User: The target is the ancillary SecYEG translocon subunit from a Coxiellaceae bacterium.

Target sequence: MIDDLSDKEQIELFKKWWKQYGWSLLIAILVGLSLGYGWRYWHQSQNNLNVQASELYMQLASLEKPTNKQGQSLMAKLDKKYQATPYPSFAHLLLAKSAVDNNQLSDALTQLTWVQDYGRVDAFQTLAALRKARVLLAMKDYEKAHALLSTIKGKVYKGQVAMIQGDIYQAEGNIDQARKAYQSAQQALNDLGATDPLLAMKLAQLGQAHTHSDDA

Starting minibinder: MSEIKEELKAIIKKAREKKSSLSPEEKEEIKSQIISLREKIKKEFNLSEETANLAMILLIKFIKKAEDMPVPEIAKYIKDVKEYIILLKFL

Folding the sequences together gives this model.
């Protein structure tokens, strides 16, 4: 900036500068516009990737049995070409749910481990870990389920972790520890301003289980 | 869904404008708005309680991340969060 010069001298320096660098200024504007449109085009290309991955995911989700050959082909394409999107993680979570529904618990662990290891979003990696702990509970592998839950960090997950810990303790027959875990889960949800009617039912059932046999 | 998007925008705007100057009452109001949003999402997408709680956790993390985002990025971020919540119904 040319400061402290007379008005006439400032105008003359600007005119000289413009004639000397006018083409350079125009080129700089064109480069700036090209970079701006280039950034916009790149962003639009990322949206197209999401649309394509979304379509493949919807095809997978629409299959009666997503573990079949067509589902495996869709999954392989998602994993290979669309890792920049969240849809491979959702697809692996879908396959894990299908495996659990078919009592293929080992296969469910494999799918959830993929999301844990390669998921692009921390929340989905943690969701996979929480689901993995429930699968380990269903396999009655209580030690591994407890160990996995102990690796989950973050205040926002405290309620979910404690809920699953309660379910594990209850399955172990450790009723006092189950009650404490469910109370911790309730407190953690309350700290987030949430409630969970299922949690209140589990606490009530543990009180009834101390005096009576019941069903959940 | 447009109601859920507008409510999320309002929560993010309030959190960004007030940040560390939020009173305890304002923090409780934001918590209440998040819980209200959770219930609308649960009802709209027919989620289980566990899945609805996960959706709420996702919202809390995204709201906190949005506190420091440049304003032009927030609209795309809200759209992405909305899409992720919709996909939770398949889990």
């Amino acid at each position: 900036m040319i400061d402290d010069l007379s008005d006439k001298e400032q105008i003359e320096l600007f005119k000289k500068w413009w004639k000397q660098y006018g083409w350079s200024l125009l080129i700089a504007i064109l480069v700036g516009l090209s970079l701006g449109y280039g950034w916009r085009y790149w962003h639009q290309s990322q949206n197209n990737l999401n649309v394509q991955a979304s379509e493949l995911y919807m095809q997978l989700a629409s299959l009666e049995k997503p573990t079949n050959k067509q589902g495996q082909s869709l999954m392989a394409k998602l994993d290979k070409k669309y890792q920049a999107t969240p849809y491979p993680s959702f697809a692996h979570l879908l396959l894990a749910k299908s495996a659990v529904d078919n009592n293929q618990l080992s296969d469910a662990l494999t799918q959830l481990t993929w999301v844990q290891d390669y998921g692009r979003v921390d929340a989905f990696q943690t969701l996979a870990a929480l689901r993995k702990a429930r699968v380990l509970l269903a396999m009655k592998d209580y030690e591994k389920a407890h160990a996995l839950l102990s690796t989950i960090k973050g205040k926002v997950y405290k309620g979910q972790v404690a809920m699953i810990q309660g379910d594990i303790y209850q399955a172990e027959g450790n009723i006092d520890q189950a009650r404490k875990a469910y109370q911790s889960a309730q407190q953690a949800l309350n700290d987030l301003g949430a409630t969970d009617p299922l949690l209140a039912m589990k606490l009530a059932q543990l009180g009834q289980a101390h005096t009576h046999s019941d069903d959940a | 869904m447009s109601e859920i998007k507008e409510e999320l925008k309002a929560i993010i705007k309030k959190a960004r404008e007030k940040k560390s100057s939020l009173s305890p009452e304002e923090k409780e109001e934001i918590k209440s708005q998040i819980i209200s949003l959770r219930e609308k999402i649960k009802k709209e997408f027919n989620l289980s309680e566990e899945t609805a709680n996960l959706a709420m956790i996702l919202l809390i993390k995204f709201i906190k991340k949005a506190e420091d985002m440049p304003v032009p990025e927030i609209a795309k971020y809200i759209k992405d969060v909305k899409e992720y919540i919709i996909l939770l119904k398949f889990l």

Reply: All the structures and outcomes here are computed predictions, and none comes from an experiment.

User: What happens if the binder takes N to S at position 53, D to E at 80, Y to I at 84 and F to I at 90?

Reply: The calculation disfavors this variant. In the starting binder, N53 hydrogen-bonds to target D196 and Y84 rests against target P86, F90 and F124, while binder D80 and F90 make little or no contact. Losing that polar bond and aromatic packing may matter, but the variant has no reliable pose to examine. The start remains the working design.

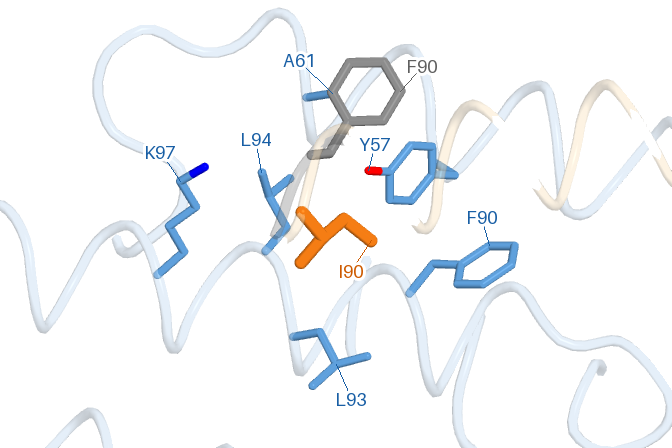
F to I at binder position 90 near target Y57, A61 and L94, with the old side chain gray, the new one orange and target residues blue. Dashes in these pictures mark polar contacts in a single prediction; the text follows the consensus of the predictions, so the two can differ.

User: How about L to F at position 54, A to E at 75 and L to I at 91?

Reply: This variant is far superior by the score and becomes the working design. Binder L54 touched target L127 and Q160, whereas F54 lies against A123, F124 and L127, a nonpolar patch that plausibly suits a broad ring. Binder I91 adds target L94 to its contact with L93 and keeps its backbone hydrogen bond to R131. Binder E75 makes no lasting contact, and K61 loses its salt bridge to target D122. Better hydrophobic packing is the likely gain, though no mutation is isolated.

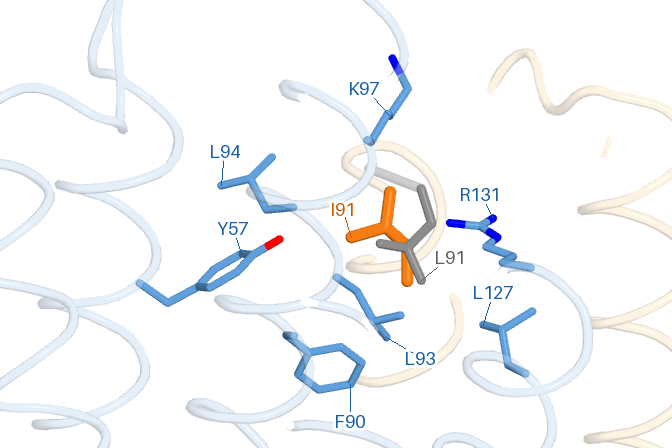
L to I at binder position 91, with target L93, L94 and R131.

User: What do I to V at position 60 and I to Q at 91 do?

Reply: They are disfavored by the calculation, so the working design stands. In helix 3, the shorter V60 no longer reaches target L192. At the binder's tip, Q91 still hydrogen-bonds to target R131 and touches L93, but loses L94. Both mutations give up nonpolar contact, which may explain the decline.

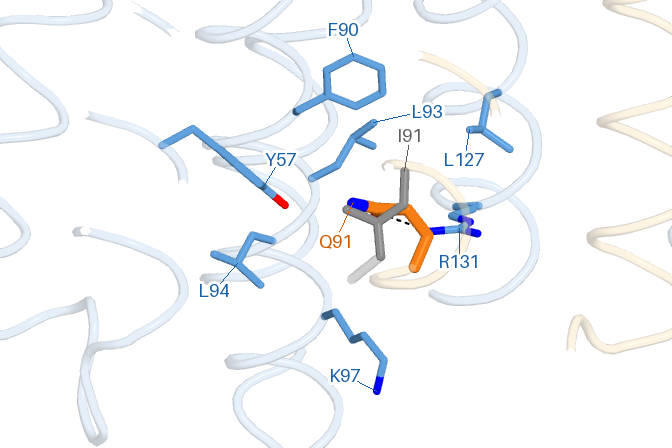
I to Q at binder position 91, beside target L93, L94 and R131.

User: Suppose I make I to S at position 35, N to Y at 53, I to L at 57 and Y to F at 84?

Reply: The result is far inferior by the score and is dropped. Binder I35 sat against target G193, I57 against V156, Y157 and Q160, and Y84 against P86, F90 and F124, while N53 only grazed the target. The variant cannot be placed with confidence, so contacts do not reveal which mutation is responsible.

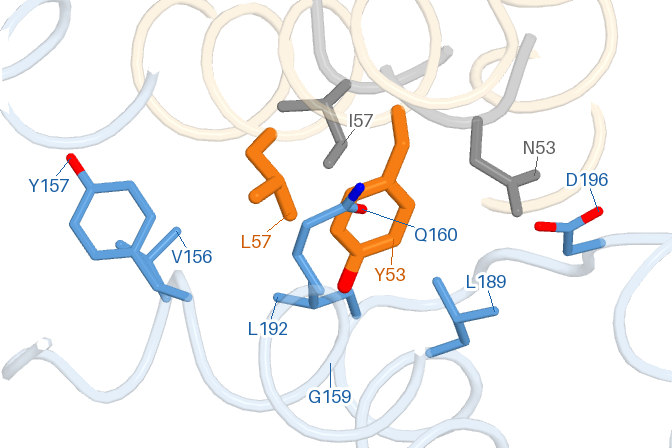
N to Y at binder position 53 and I to L at 57, with target V156, Y157, Q160 and D196.

User: And I to L at position 35, E to Q at 49 and F to I at 90?

Reply: The calculation disfavors them, and none is kept. Binder Q49 removes a negative charge near target D196, and L35 touches A194 as well as G193. However, binder position 90 trades target Y57 and A61 for L94, and the pose shifts. Binder K31 loses its hydrogen bond to the target D191 backbone, and F54 leaves F124. These losses may outweigh the relief of charge repulsion.

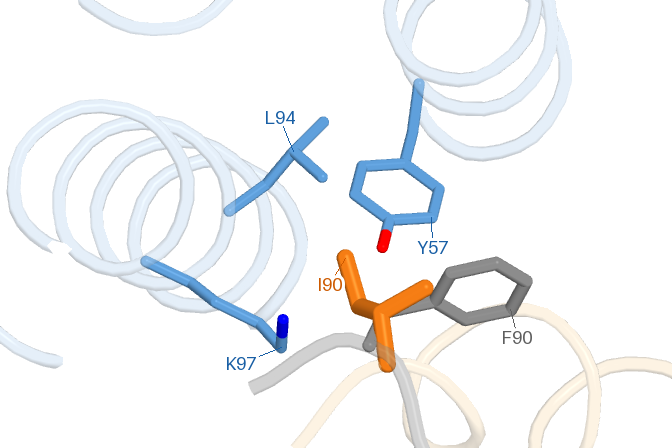
F to I at binder position 90 near target Y57, L94 and K97, with the old binder laid onto the new pose.

User: What about E to Y at position 50 with F to L at 54?

Reply: That pair is strongly disfavored by the calculation and is set aside. Binder Y50 touches target R134 and Q160 but, being uncharged, cannot keep E50's salt bridge to R134. Binder L54 returns to target L127 and Q160, leaving A123 and F124. This fits a preference for phenylalanine there, although the lost charge could matter too.

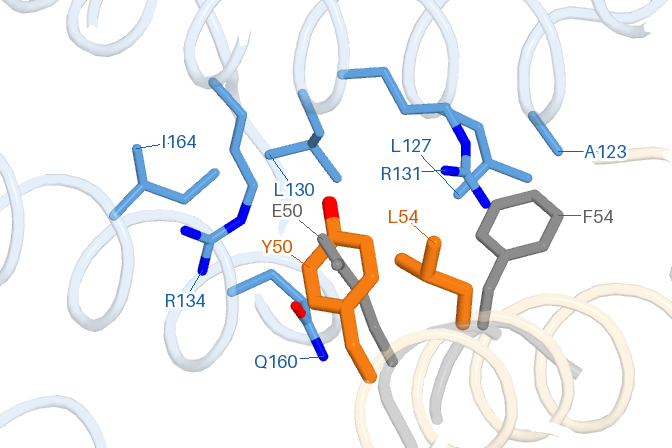
F to L at binder position 54 and E to Y at 50, with target A123, L127, R134 and Q160.

User: How do I to V at position 35 and M to Q at 56 fare?

Reply: The variant is superior by the score and is the new working design. Binder V35, in helix 2, keeps the contact with target G193. Where binder M56 leaned on target A194, Q56 hydrogen-bonds to the backbone of L192, a natural partner for an amide. Elsewhere, binder L58 gains target F124 and K61 recovers its salt bridge to D122, so the benefit may be spread across the interface.

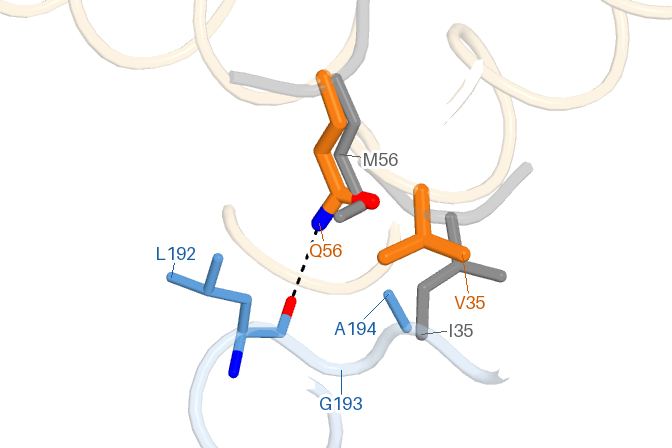
M to Q at binder position 56 and I to V at 35, beside target L192, G193 and A194.

User: What comes of I to L at position 57 and L to Y at 87?

Reply: By the score this is far inferior, and the working design is unchanged. Binder L57 keeps the same target neighbors, V156, Y157 and Q160. Binder Y87 still meets target Y57, Y87 and F90, and even adds hydrogen bonds to S54 and Y87. Binder L58 and K61 lose target F124 and A123 respectively, but the contacts hardly explain so large a drop.

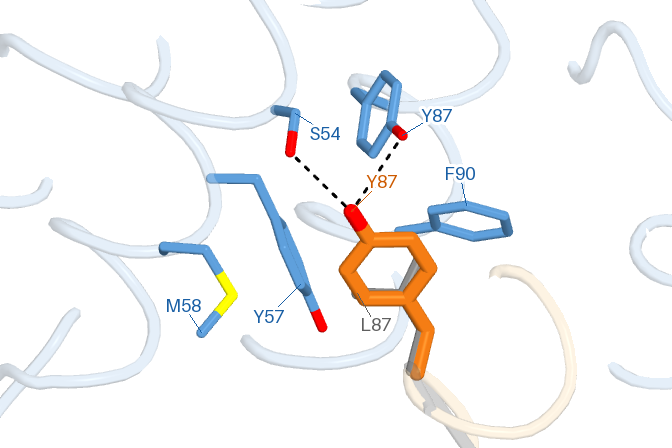
L to Y at binder position 87, among target S54, Y57, Y87 and F90.

User: What if I use V to E at position 35 and L to Y at 58?

Reply: The variant is disfavored by the calculation and goes no further. Binder position 35 moves from target G193 to T195, and 58 from F124 to A123. Binder T51 gains a hydrogen bond to target R131, but K31 loses its bond to D191. An added acid may be unwelcome near the target's D191 and D196, and tyrosine may fit less well than leucine against F124.

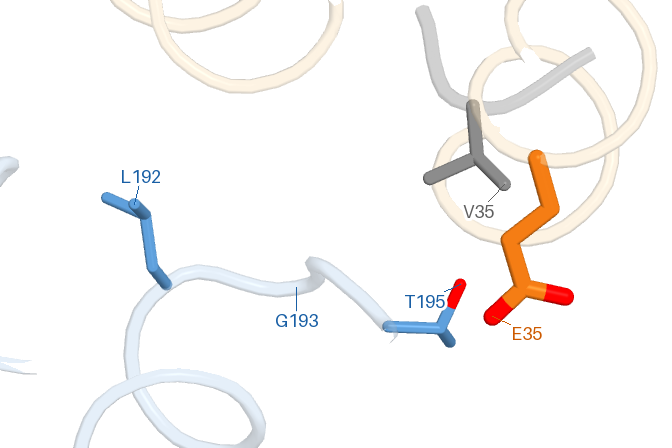
V to E at binder position 35, near target L192, G193 and T195.

User: How about F to L at position 54, L to A at 58, Y to I at 84 and I to R at 91?

Reply: The calculation disfavors this heavily, so it is discarded. Binder F54, L58 and Y84 all touched target F124, and I91 lay against L93 and L94. No trustworthy pose emerges, but shrinking the side chains around F124 while adding a charge near the leucines plausibly undermines the hydrophobic center of the interface.

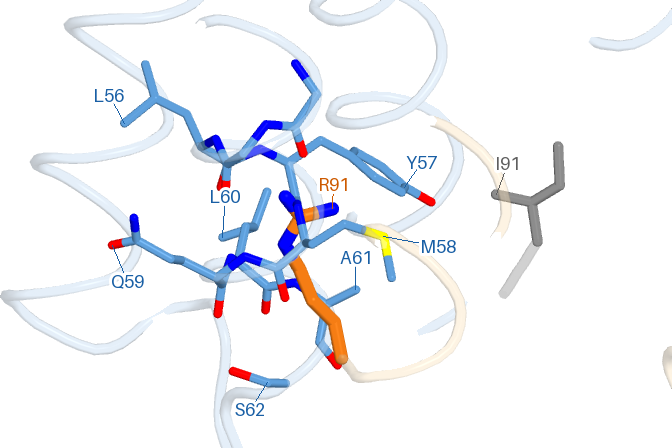
I to R at binder position 91 with target S54 through S62, the variant laid onto the earlier design's pose.

User: And T to L at position 51, K to L at 61, M to A at 69 and E to K at 83?

Reply: These are favored by the calculation, and all enter the working design. Binder L61 gives up the salt bridge to target D122 and only brushes A123, V156 and Y157. Binder positions 51 and 83 remain marginal, and 69 has no lasting contact. Meanwhile, binder E50 switches its salt bridge from target R134 to R131, and K31 gains G193. The mutated residues touch too little to explain the gain directly.

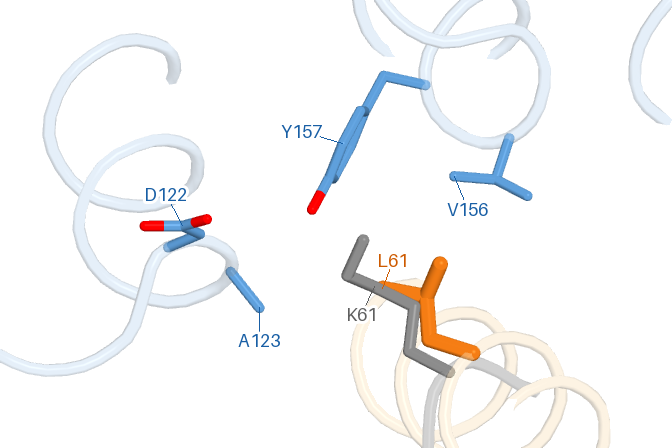
K to L at binder position 61, with target D122, A123, V156 and Y157.

User: What do V to I at position 35 and N to E at 53 bring?

Reply: The score is about level, so the working design stays. Binder I35 touches target A194 as well as G193. Binder E53 loses N53's contact with target Q160 and its hydrogen bond to D196, placing a like charge near that aspartate instead. Either the effects offset each other or both are small.

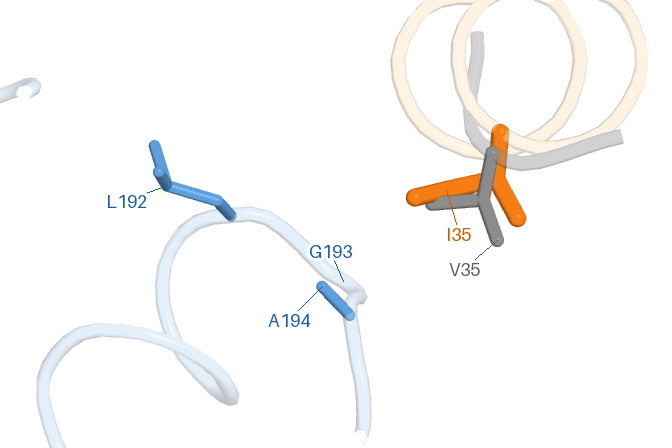
V to I at binder position 35, next to target L192, G193 and A194.

User: What about N to L at position 53 and I to R at 91?

Reply: This variant is far inferior by the score and is not kept. Binder L53 touches target Q160 and L189 but cannot hydrogen-bond to D196. Binder R91 keeps target L93 and L94 and forms hydrogen bonds to Y57 and the F90 backbone, but loses the bond to R131. Since the previous variant tolerates losing the D196 bond, I suspect the positive charge among leucines, near target K97 and R131.

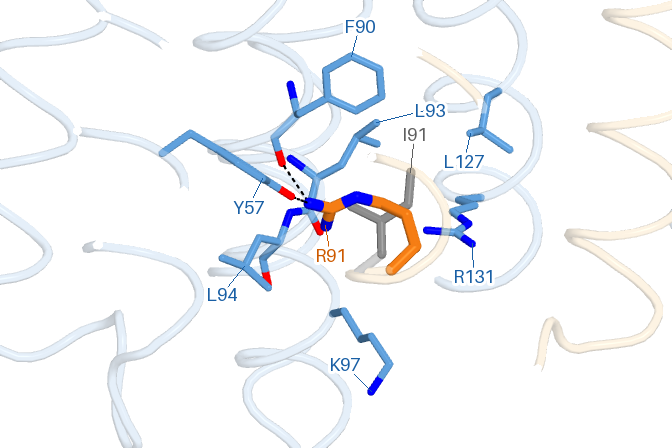
I to R at binder position 91, with target Y57, F90, L93, L94, K97 and R131.

User: How does the binder do with I to L at position 57, I to F at 60 and F to L at 90?

Reply: It is strongly disfavored by the calculation, and the working design holds. Binder L57 keeps target V156 and Y157, and F60 adds V156 to L192. Binder F90 spanned target Y57, M58 and A61, but L90 reaches only Y57, and binder L88 loses target F124. Reduced packing along helix 4 is a plausible cause. Leucine at 57 also recurs in sharply poorer variants, though never alone.

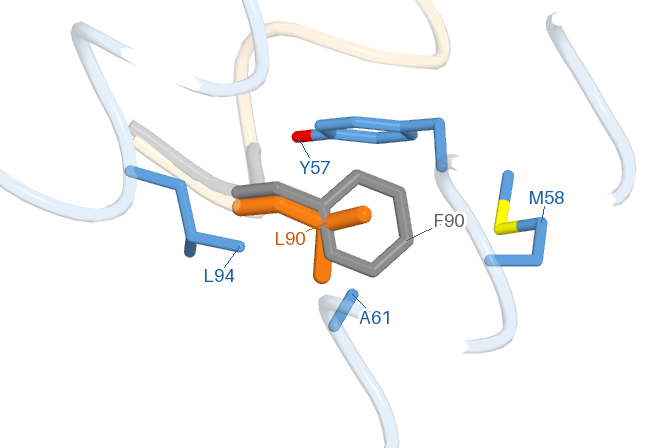
F to L at binder position 90, facing target Y57, M58, A61 and L94.

User: Suppose I take F to Y at position 54, Q to P at 56, L to Y at 87 and F to Y at 90?

Reply: The score marks this as far inferior, so nothing carries forward. Binder Y54 hydrogen-bonds to the backbone of target A123 and L127 but leaves F124. Binder Y87 and Y90 keep their target neighbors, with Y87 adding M58 and a backbone bond to Y57. Binder P56, like Q56, only grazes target L192 and A194. Proline may strain helix 3, and burying hydroxyls may cost more than their bonds repay.

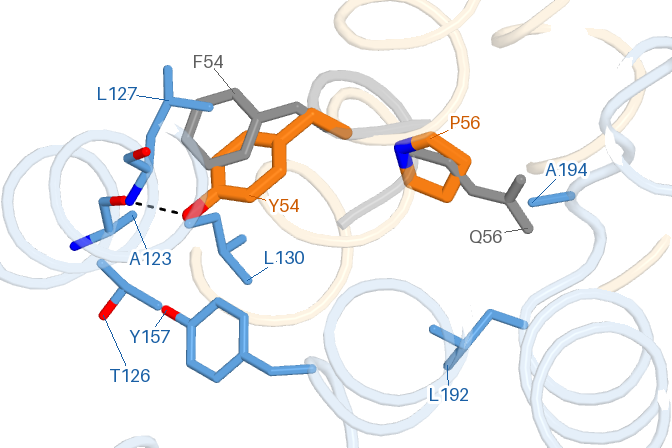
F to Y at binder position 54 and Q to P at 56, with target A123, L127, L192 and A194.

User: And L to W at position 58 with F to V at 90?

Reply: The calculation disfavors the pair by a wide margin, and it is dropped. Binder W58 loses target F124 and only skims A123, perhaps because it is too bulky for leucine's place. Binder V90 keeps target Y57 but loses M58 and A61, and binder L88 again leaves F124. Both nonpolar patches appear less well covered.

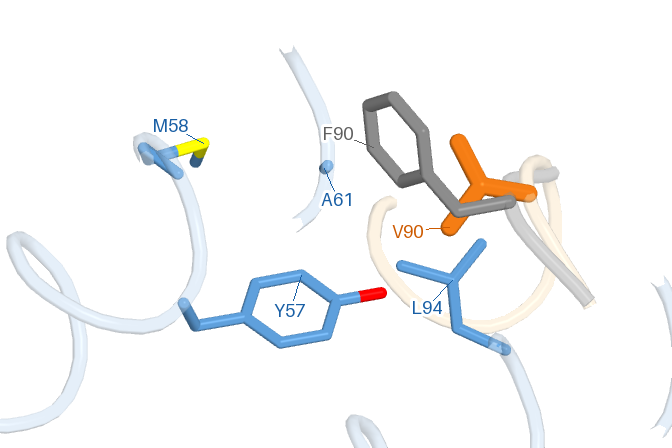
F to V at binder position 90, opposite target Y57, M58, A61 and L94.

User: What happens with E to D at position 39, Q to F at 56 and V to F at 81?

Reply: The calculation has no real preference, so the working design is retained. Binder positions 39 and 81 make no lasting target contact before or after. Binder F56 settles against target L192 and A194, which Q56 only grazed, and I60 gains V156. The extra packing brings no evident net benefit.

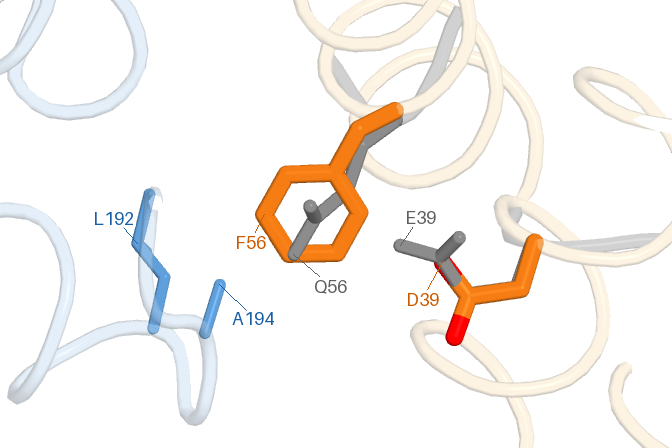
Q to F at binder position 56 and E to D at 39, with target L192 and A194.

User: Which design is best overall, and what does this target want from a binder?

Reply: The best is the working design formed by the mutations at 51, 61, 69 and 83, on top of those at 54, 75 and 91, then 35 and 56. It is far superior to the start by the score, with a confidently predicted interface.

Its sequence is: MSEIKEELKAIIKKAREKKSSLSPEEKEEIKSQIVSLREKIKKEFNLSEELANFAQILLILFIKKAEDAPVPEIEKYIKDVKKYIILLKFI

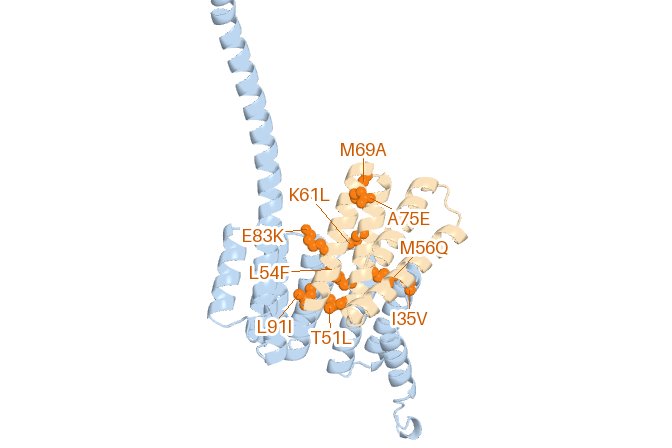
The whole final complex, with the target pale blue, the binder pale orange and side chains that differ from the start as orange spheres.

The predictions favor a largely hydrophobic interface carried by binder helices 3 and 4, although mutations always come in groups, so individual preferences are inferred. Binder F54, L58, Y84 and L88 gather around target F124. Binder L87 meets target Y57, Y87 and F90, while the ring of binder F90 spans Y57, M58 and A61. Branched nonpolar side chains suit the other patches: binder I91 on target L93 and L94, I57 on V156 and Y157, I60 on L192, and valine or isoleucine at 35 on G193.

Polar contacts complete the fit, with binder K31 bonding to the target D191 backbone and both E50 and the I91 backbone engaging R131. Binder N53's bond to target D196 and K61's former salt bridge to D122 appear dispensable.

The predictions weigh against smaller side chains at binder positions 54, 84 and 90, larger rings at 58, glutamine or arginine at 91, leucine at 57 and proline within helix 3. They also disfavor the variants with tyrosine at 54 or 87, whose added hydrogen bonds do not translate into better predicted binding.